# Nanobody mutations against dihydroneopterin aldolase

The surface this nanobody covers is a patch where a helix lies beside stretches of strand and loop, offering a mix of hydrophobic, polar and charged side chains. It belongs to dihydroneopterin aldolase from Gallionellaceae.

Target sequence: MPHVQRHEGIKLFAIIGVYEWEREAVRPLVFDVQLASERPLDLDRVEVAGRLSDWLIPCRYRLLEAQAEYLAQCMFRHWACSRVVLGIEKPGALGELARVGIRIARTR

Starting nanobody sequence: EVQLVESGGGLVQPGRSLTLSCAASGFFVYVFEAGWYRQAPGKQRELVAAIYRDSTKYADSVKGRFTISRDNAKNSIYLQMNSLRPEDTALYYCAARFPLTREYYWGQGTQVTVSS

This is the structural model for those sequences.
């Protein structure tokens, strides 16, 4: 049976957006990561957050979808996982009651 | 919500040691540049020590006497202060910022007083 681990609610900062002014400053994003693997990966939450943060430093994507595709490929290259589910949400877009974002699922 | 809570301040004699602690919540301290600032009466707030991942930096006035560290499991940073001097007397603040921003999150501060 595949091993699944979940790391939810990871708050980081990144540059993302279509408009020029959006790309001139970072904004908070909340990440949810699920990793499936045939063998245990034993990733802790701090390691996942650290790697995501490092991969985000050079990011200048216009669309969350493109950023998510990039991050999924980073995870496949760095970890021995066979499937990732990645959620990226912009906190506070509709106040505390709702979040705006995307969710993708990818298999190696 | 991002919170930083300092503890460990107090009154100590010159030459003695003290350890400050800062517990972080609402974020992973590992992914932020985190550190200690201090402000003495009538002076500007100044950096004491900072840590980012495996890198540290110190103010010249504390090098060799103070050591910053981080415990990822407790999501906390510490400042070990050895060979304390009266000029180290100040309100010490825990602070953190994300690498791509200039804005800091601040704790409320903990007082350190070094006197006979």
């Amino acid at each position: 049976m595949p091993h699944v681990q979940r790391h939810e609610g990871i708050k980081l900062f990144a540059i993302i957006g279509v408009y020029e002014w959006e790309r001139e400053a970072v904004r908070p994003l909340v990440f949810d990561v699920q990793l499936a693997s045939e063998r245990p990966l034993d990733l802790d939450r701090v390691e996942v957050a650290g790697r995501l943060s490092d991969w985000l430093i050079p990011c200048r994507y216009r669309l969350l979808e493109a950023q998510a595709e990039y991050l999924a490929q980073c995870m496949f290259r760095h970890w021995a996982c066979s499937r990732v589910v990645l959620g990226i949400e912009k906190p506070g877009a509709l106040g505390e009651l709702a979040r705006v974002g995307i969710r993708i699922a990818r298999t190696r | 919500e991002v919170q930083l809570v300092e503890s460990g301040g107090g009154l100590v004699q010159p030459g003695r040691s003290l350890t400050l602690s800062c517990a972080a919540s609402g974020f992973f301290v590992y992914v932020f540049e985190a550190g200690w600032y201090r402000q003495a009466p009538g002076k500007q707030r100044e950096l004491v020590a900072a840590i980012y991942r495996d890198s540290t930096k110190y103010a010249d006035s504390v090098k060799g006497r103070f050591t910053i560290s981080r415990d990822n499991a407790k999501n906390s940073i510490y400042l070990q202060m050895n060979s304390l001097r009266p000029e180290d007397t100040a309100l010490y603040y825990c602070a953190a910022r994300f690498p791509l921003t200039r804005e800091y999150y601040w704790g409320q501060g903990t007082q350190v007083t070094v006197s006979s």

All structures and binding effects here come from computation, with nothing measured. Residues are numbered sequentially along each chain, without an antibody numbering scheme. Each trial mutates the current lead, which at first is the starting nanobody.

## V31Y

Is the V31Y variant predicted to bind worse than the current lead?

Yes, far worse. In CDR1, V31 rests against the target's L12 and S53, where strand and helix meet. With tyrosine, the nanobody has no reliable placement, which suggests that the site lacks room for a large ring.

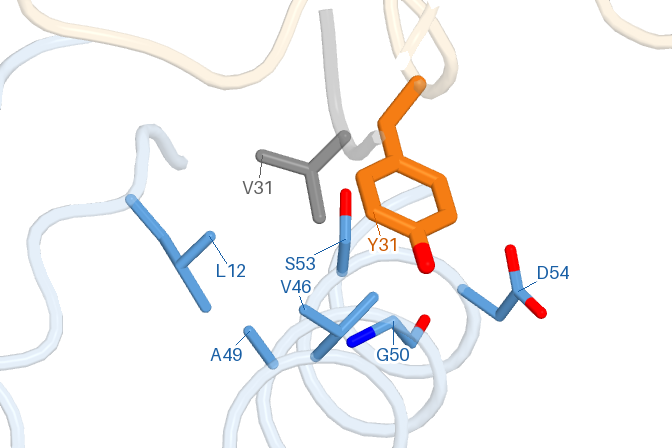
V31Y, with the old side chain in gray, the new one in orange, and target residues including L12, A49 and S53 in blue. Only one of the repeated predictions is pictured each time, with dashes for its possible hydrogen bonds; the text follows the consensus of the predictions, so the two can differ.

## V31T

Does V31T compromise predicted binding relative to the current lead?

Yes, it does. Threonine is close to valine in shape but swaps a methyl group for a hydroxyl. Its contacts are uncertain, though a polar group is probably a poor partner for the target's L12.

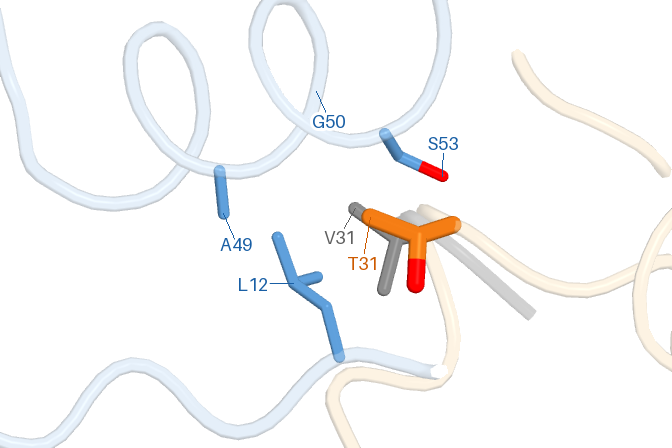
V31T beside target L12, A49, G50 and S53.

## R53Y

Would R53Y be expected to mature affinity?

No, predicted affinity erodes sharply. The nanobody's R53, in CDR2, forms a salt bridge with D54 on the target helix. Tyrosine has no positive charge to offer that aspartate, and the variant settles into no clear binding position.

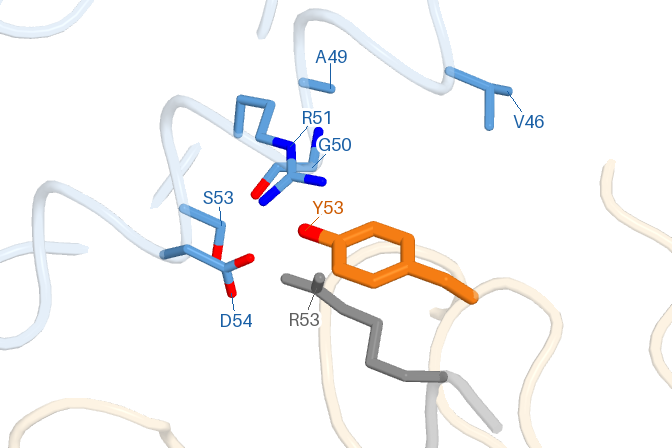
R53Y near target G50, R51, S53 and D54.

## R53S

Is the R53S variant a weaker binder than the current lead in the predictions?

Yes, much weaker. Serine can form hydrogen bonds, but it is short and neutral, and no dependable complex emerges. Polarity alone seems unable to replace the bridge to target D54.

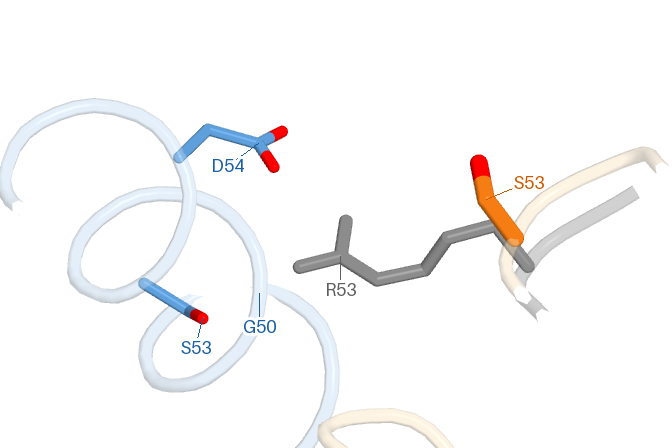
R53S laid onto the earlier design's pose, with target G50, S53 and D54.

## R53G

Does R53G compromise modelled binding?

Yes, severely. Glycine removes the side chain that reaches target D54 and may also loosen CDR2. The variant's placement is too uncertain to separate these effects.

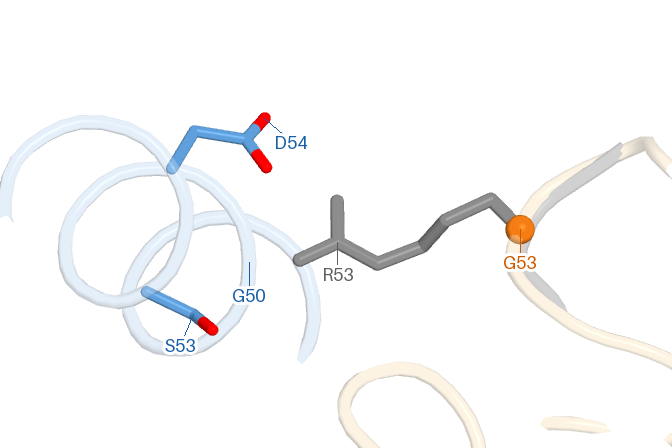
R53G superimposed on the earlier design's pose, beside target G50, S53 and D54.

## R53N

Would R53N count as an affinity-maturing mutation in the predictions?

No, computed affinity falls steeply. Asparagine's amide lacks the charge and reach that arginine brings to target D54, and the interface is again unresolved. Since large and small replacements fare alike, the lost salt bridge is the likely common cause.

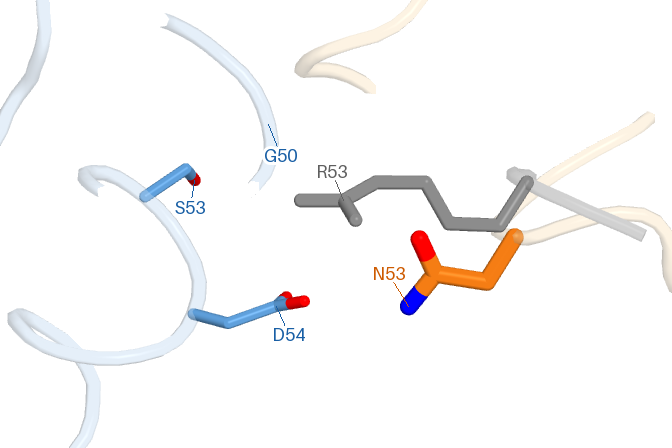
R53N overlaid on the earlier design's pose, with target G50, S53 and D54.

## F32W

Is the F32W variant expected to bind worse than the current lead?

Yes, worse. F32 in CDR1 lies against F13 on the target strand. Tryptophan is also aromatic, but it yields no trustworthy arrangement, perhaps because its double ring crowds this spot.

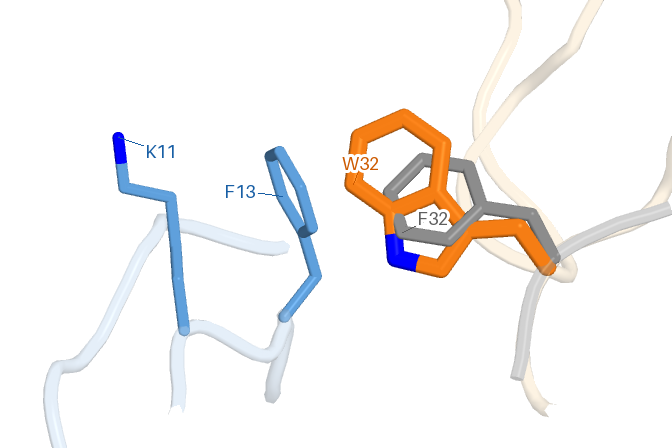
F32W laid onto the earlier design's pose, near target K11 and F13.

## T101I

Does T101I compromise computed binding?

No, it roughly matches the current lead. At this CDR3 position, isoleucine touches the target's loop residue V26 just as threonine does, and the nanobody's R53 gains a contact with target G50. The added hydrophobic surface brings no evident benefit, so the starting nanobody remains the current lead.

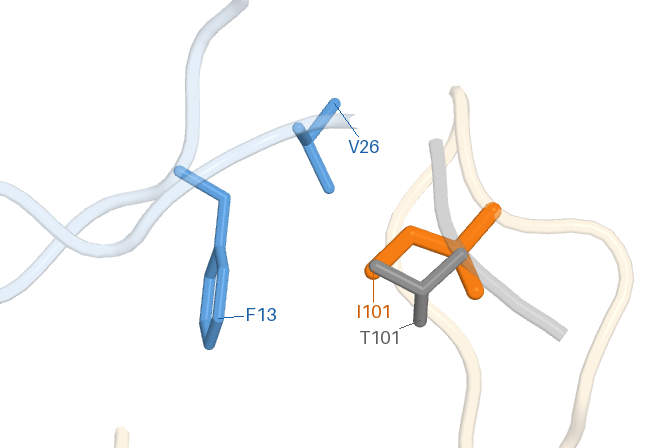
T101I with target F13 and V26.

## F98H

Would F98H be predicted to mature affinity?

Yes, it would, and the variant becomes the current lead. Both phenylalanine and histidine at this CDR3 position lean on target F13. A smaller, more polar ring may suit the surroundings better, but the unchanged contacts do not explain the gain.

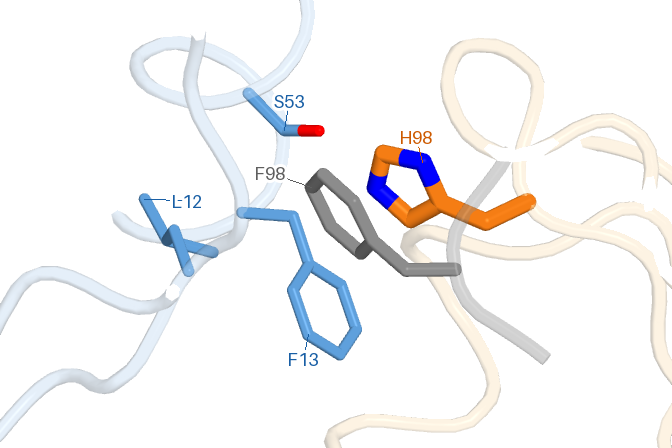
F98H beside target L12, F13 and S53.

## L100Y

Is the L100Y variant modelled as a poorer binder than the current lead?

Yes, far poorer. L100 in CDR3 nestles against the target's V26 and I57, a natural match of aliphatic side chains. The tyrosine variant cannot be placed with confidence, possibly because its rigid, hydroxyl-tipped ring fits badly there.

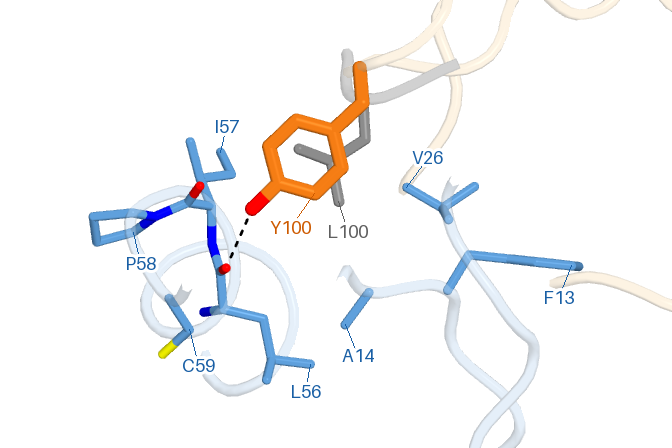
L100Y among target residues including F13, V26 and I57.

## T101S

Does T101S compromise predicted binding relative to the current lead?

No, it is a large improvement, and it joins F98H in the current lead. Threonine touches target V26, whereas serine keeps no lasting contact with the target. Dropping a methyl group might let CDR3 settle more comfortably, though the contacts themselves give no reason for the gain.

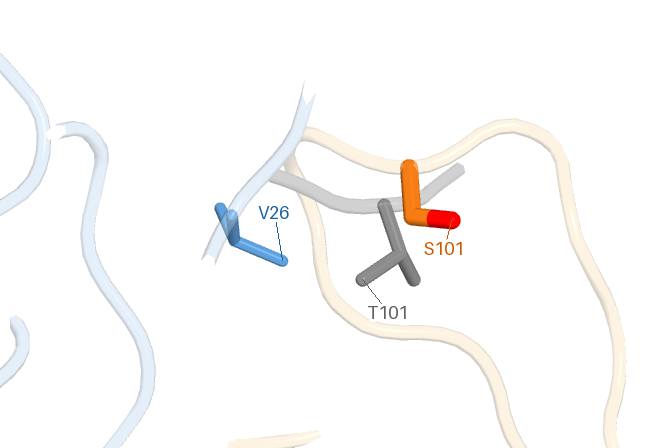
T101S with target V26.

## F32L

Would F32L be considered affinity-maturing in the model?

Yes, predicted affinity rises, and the mutation is carried forward. Leucine keeps the CDR1 contact with target F13. Elsewhere, the nanobody's framework residue V2 now reaches that same ring and its F27 meets target K11 and L12, while its F28 leaves target I10. The smaller side chain plausibly lets neighboring residues approach the strand.

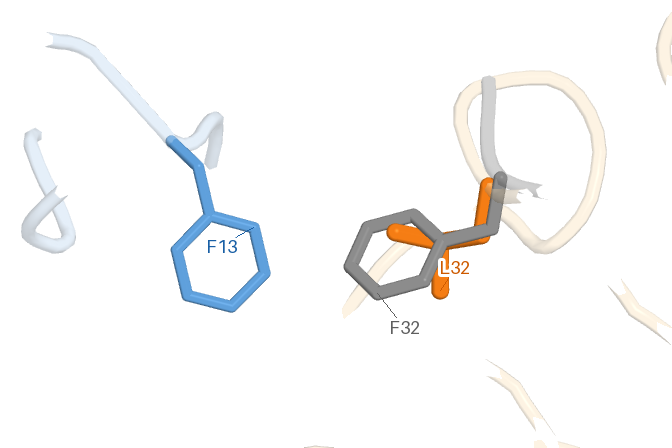
F32L next to target F13.

## H98D

Is the H98D variant predicted to bind worse than the current lead?

No, they are comparable. In the current lead, H98 contacts target F13 and V26. Aspartate keeps both, and the nanobody's F28 regains target I10. An aromatic ring appears unnecessary at this CDR3 position, but with no clear gain, histidine stays.

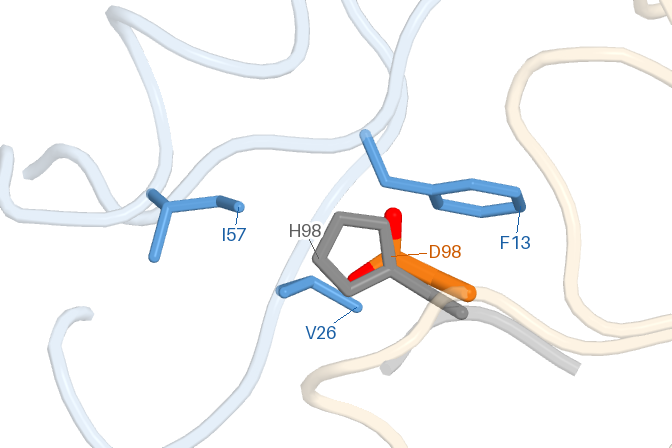
H98D with target F13, V26 and I57.

## L32V

Does L32V compromise binding in the predictions?

Yes, it does, so leucine stays. The shorter valine has no steady hold on target F13, and the nanobody also loses the contacts of V2 with target F13 and of F27 with target K11 and L12. Its F28 picks up target I10 and its L100 picks up target I15, apparently without compensating. Taken with the tryptophan and phenylalanine results, this points to an intermediate size as the best fit.

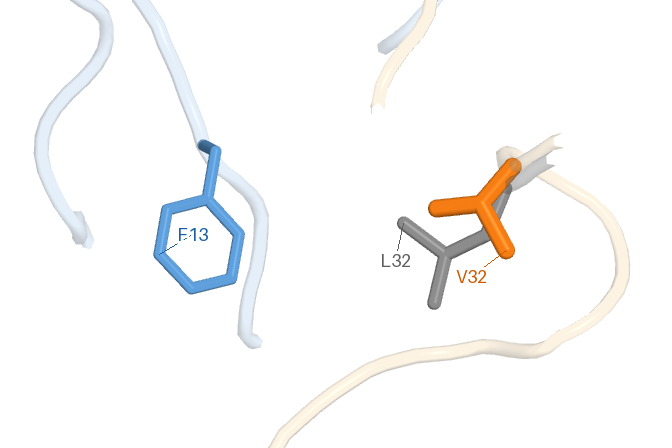
L32V beside target F13.

## R53L

Would R53L be expected to mature affinity?

No, modelled affinity drops greatly. In the current lead, R53 lies over target G50, hydrogen bonds to its backbone and pairs with target D54. Leucine can make neither polar interaction, and the variant has no well-defined position on the target. Hydrophobic bulk seems to be no substitute.

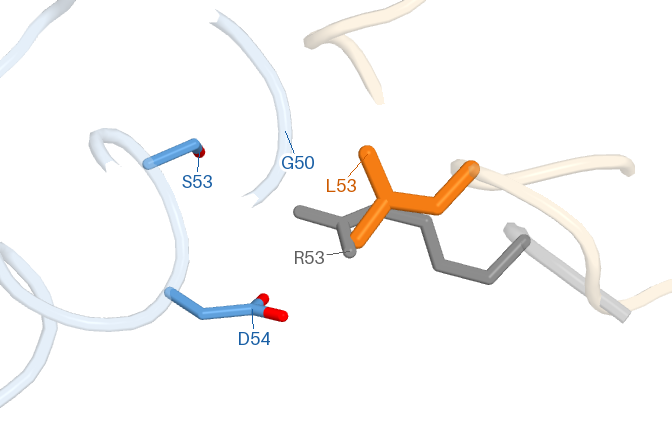
R53L near target G50, S53 and D54.

## V31H

Is the V31H variant computed to bind worse than the current lead?

Yes, by a wide margin. The CDR1 valine now sits among target L12, A49 and S53, whereas histidine leaves the binding geometry in doubt. It is both bulkier and more polar than valine, combining the suspected drawbacks of tyrosine and threonine.

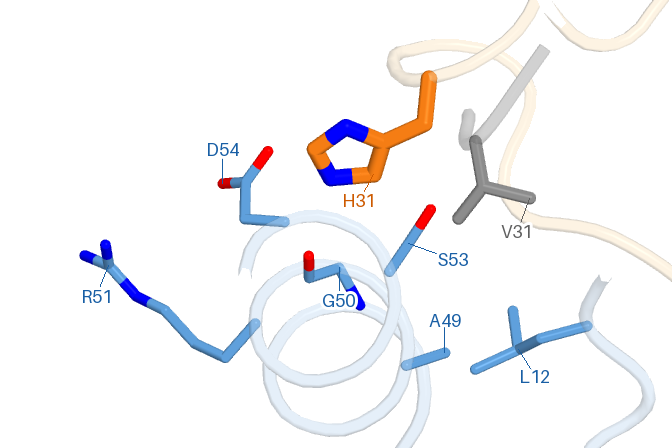
V31H among target residues including L12, A49 and S53.

## F32L, F98H and T101S together

The best design overall carries F32L, F98H and T101S. It is predicted to bind far better than the starting nanobody, and its interface is modelled with confidence.

Final sequence: EVQLVESGGGLVQPGRSLTLSCAASGFFVYVLEAGWYRQAPGKQRELVAAIYRDSTKYADSVKGRFTISRDNAKNSIYLQMNSLRPEDTALYYCAARHPLSREYYWGQGTQVTVSS

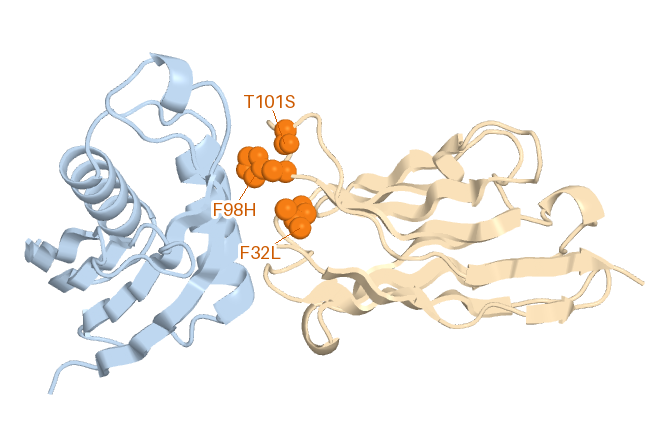
The whole final complex, with the target in pale blue, the nanobody in pale orange, and its changed side chains L32, H98 and S101 as orange spheres.

What does this target want from a binder?

Along the helix, the predictions favor arginine at nanobody position 53, paired with target D54 and the G50 backbone, and a small, nonpolar valine at position 31, against target L12, A49 and S53. The nanobody's F28, Y30 and N72 cover the helix around target V46, although no trial tests them.

On the strand, target F13 gathers the nanobody's V2, F27, L32, H98 and Y105. Here the predictions favor a medium-sized leucine at position 32, and histidine over phenylalanine at 98, where aspartate does about as well as histidine. Further along CDR3, they favor leucine at 100, against target V26 and I57, and a small serine at 101, even without a steady contact.

The mutations to avoid, by these predictions, are those that remove the arginine at nanobody position 53, add bulk or polarity at 31, put tyrosine at 100, or make 32 as large as tryptophan or as short as valine.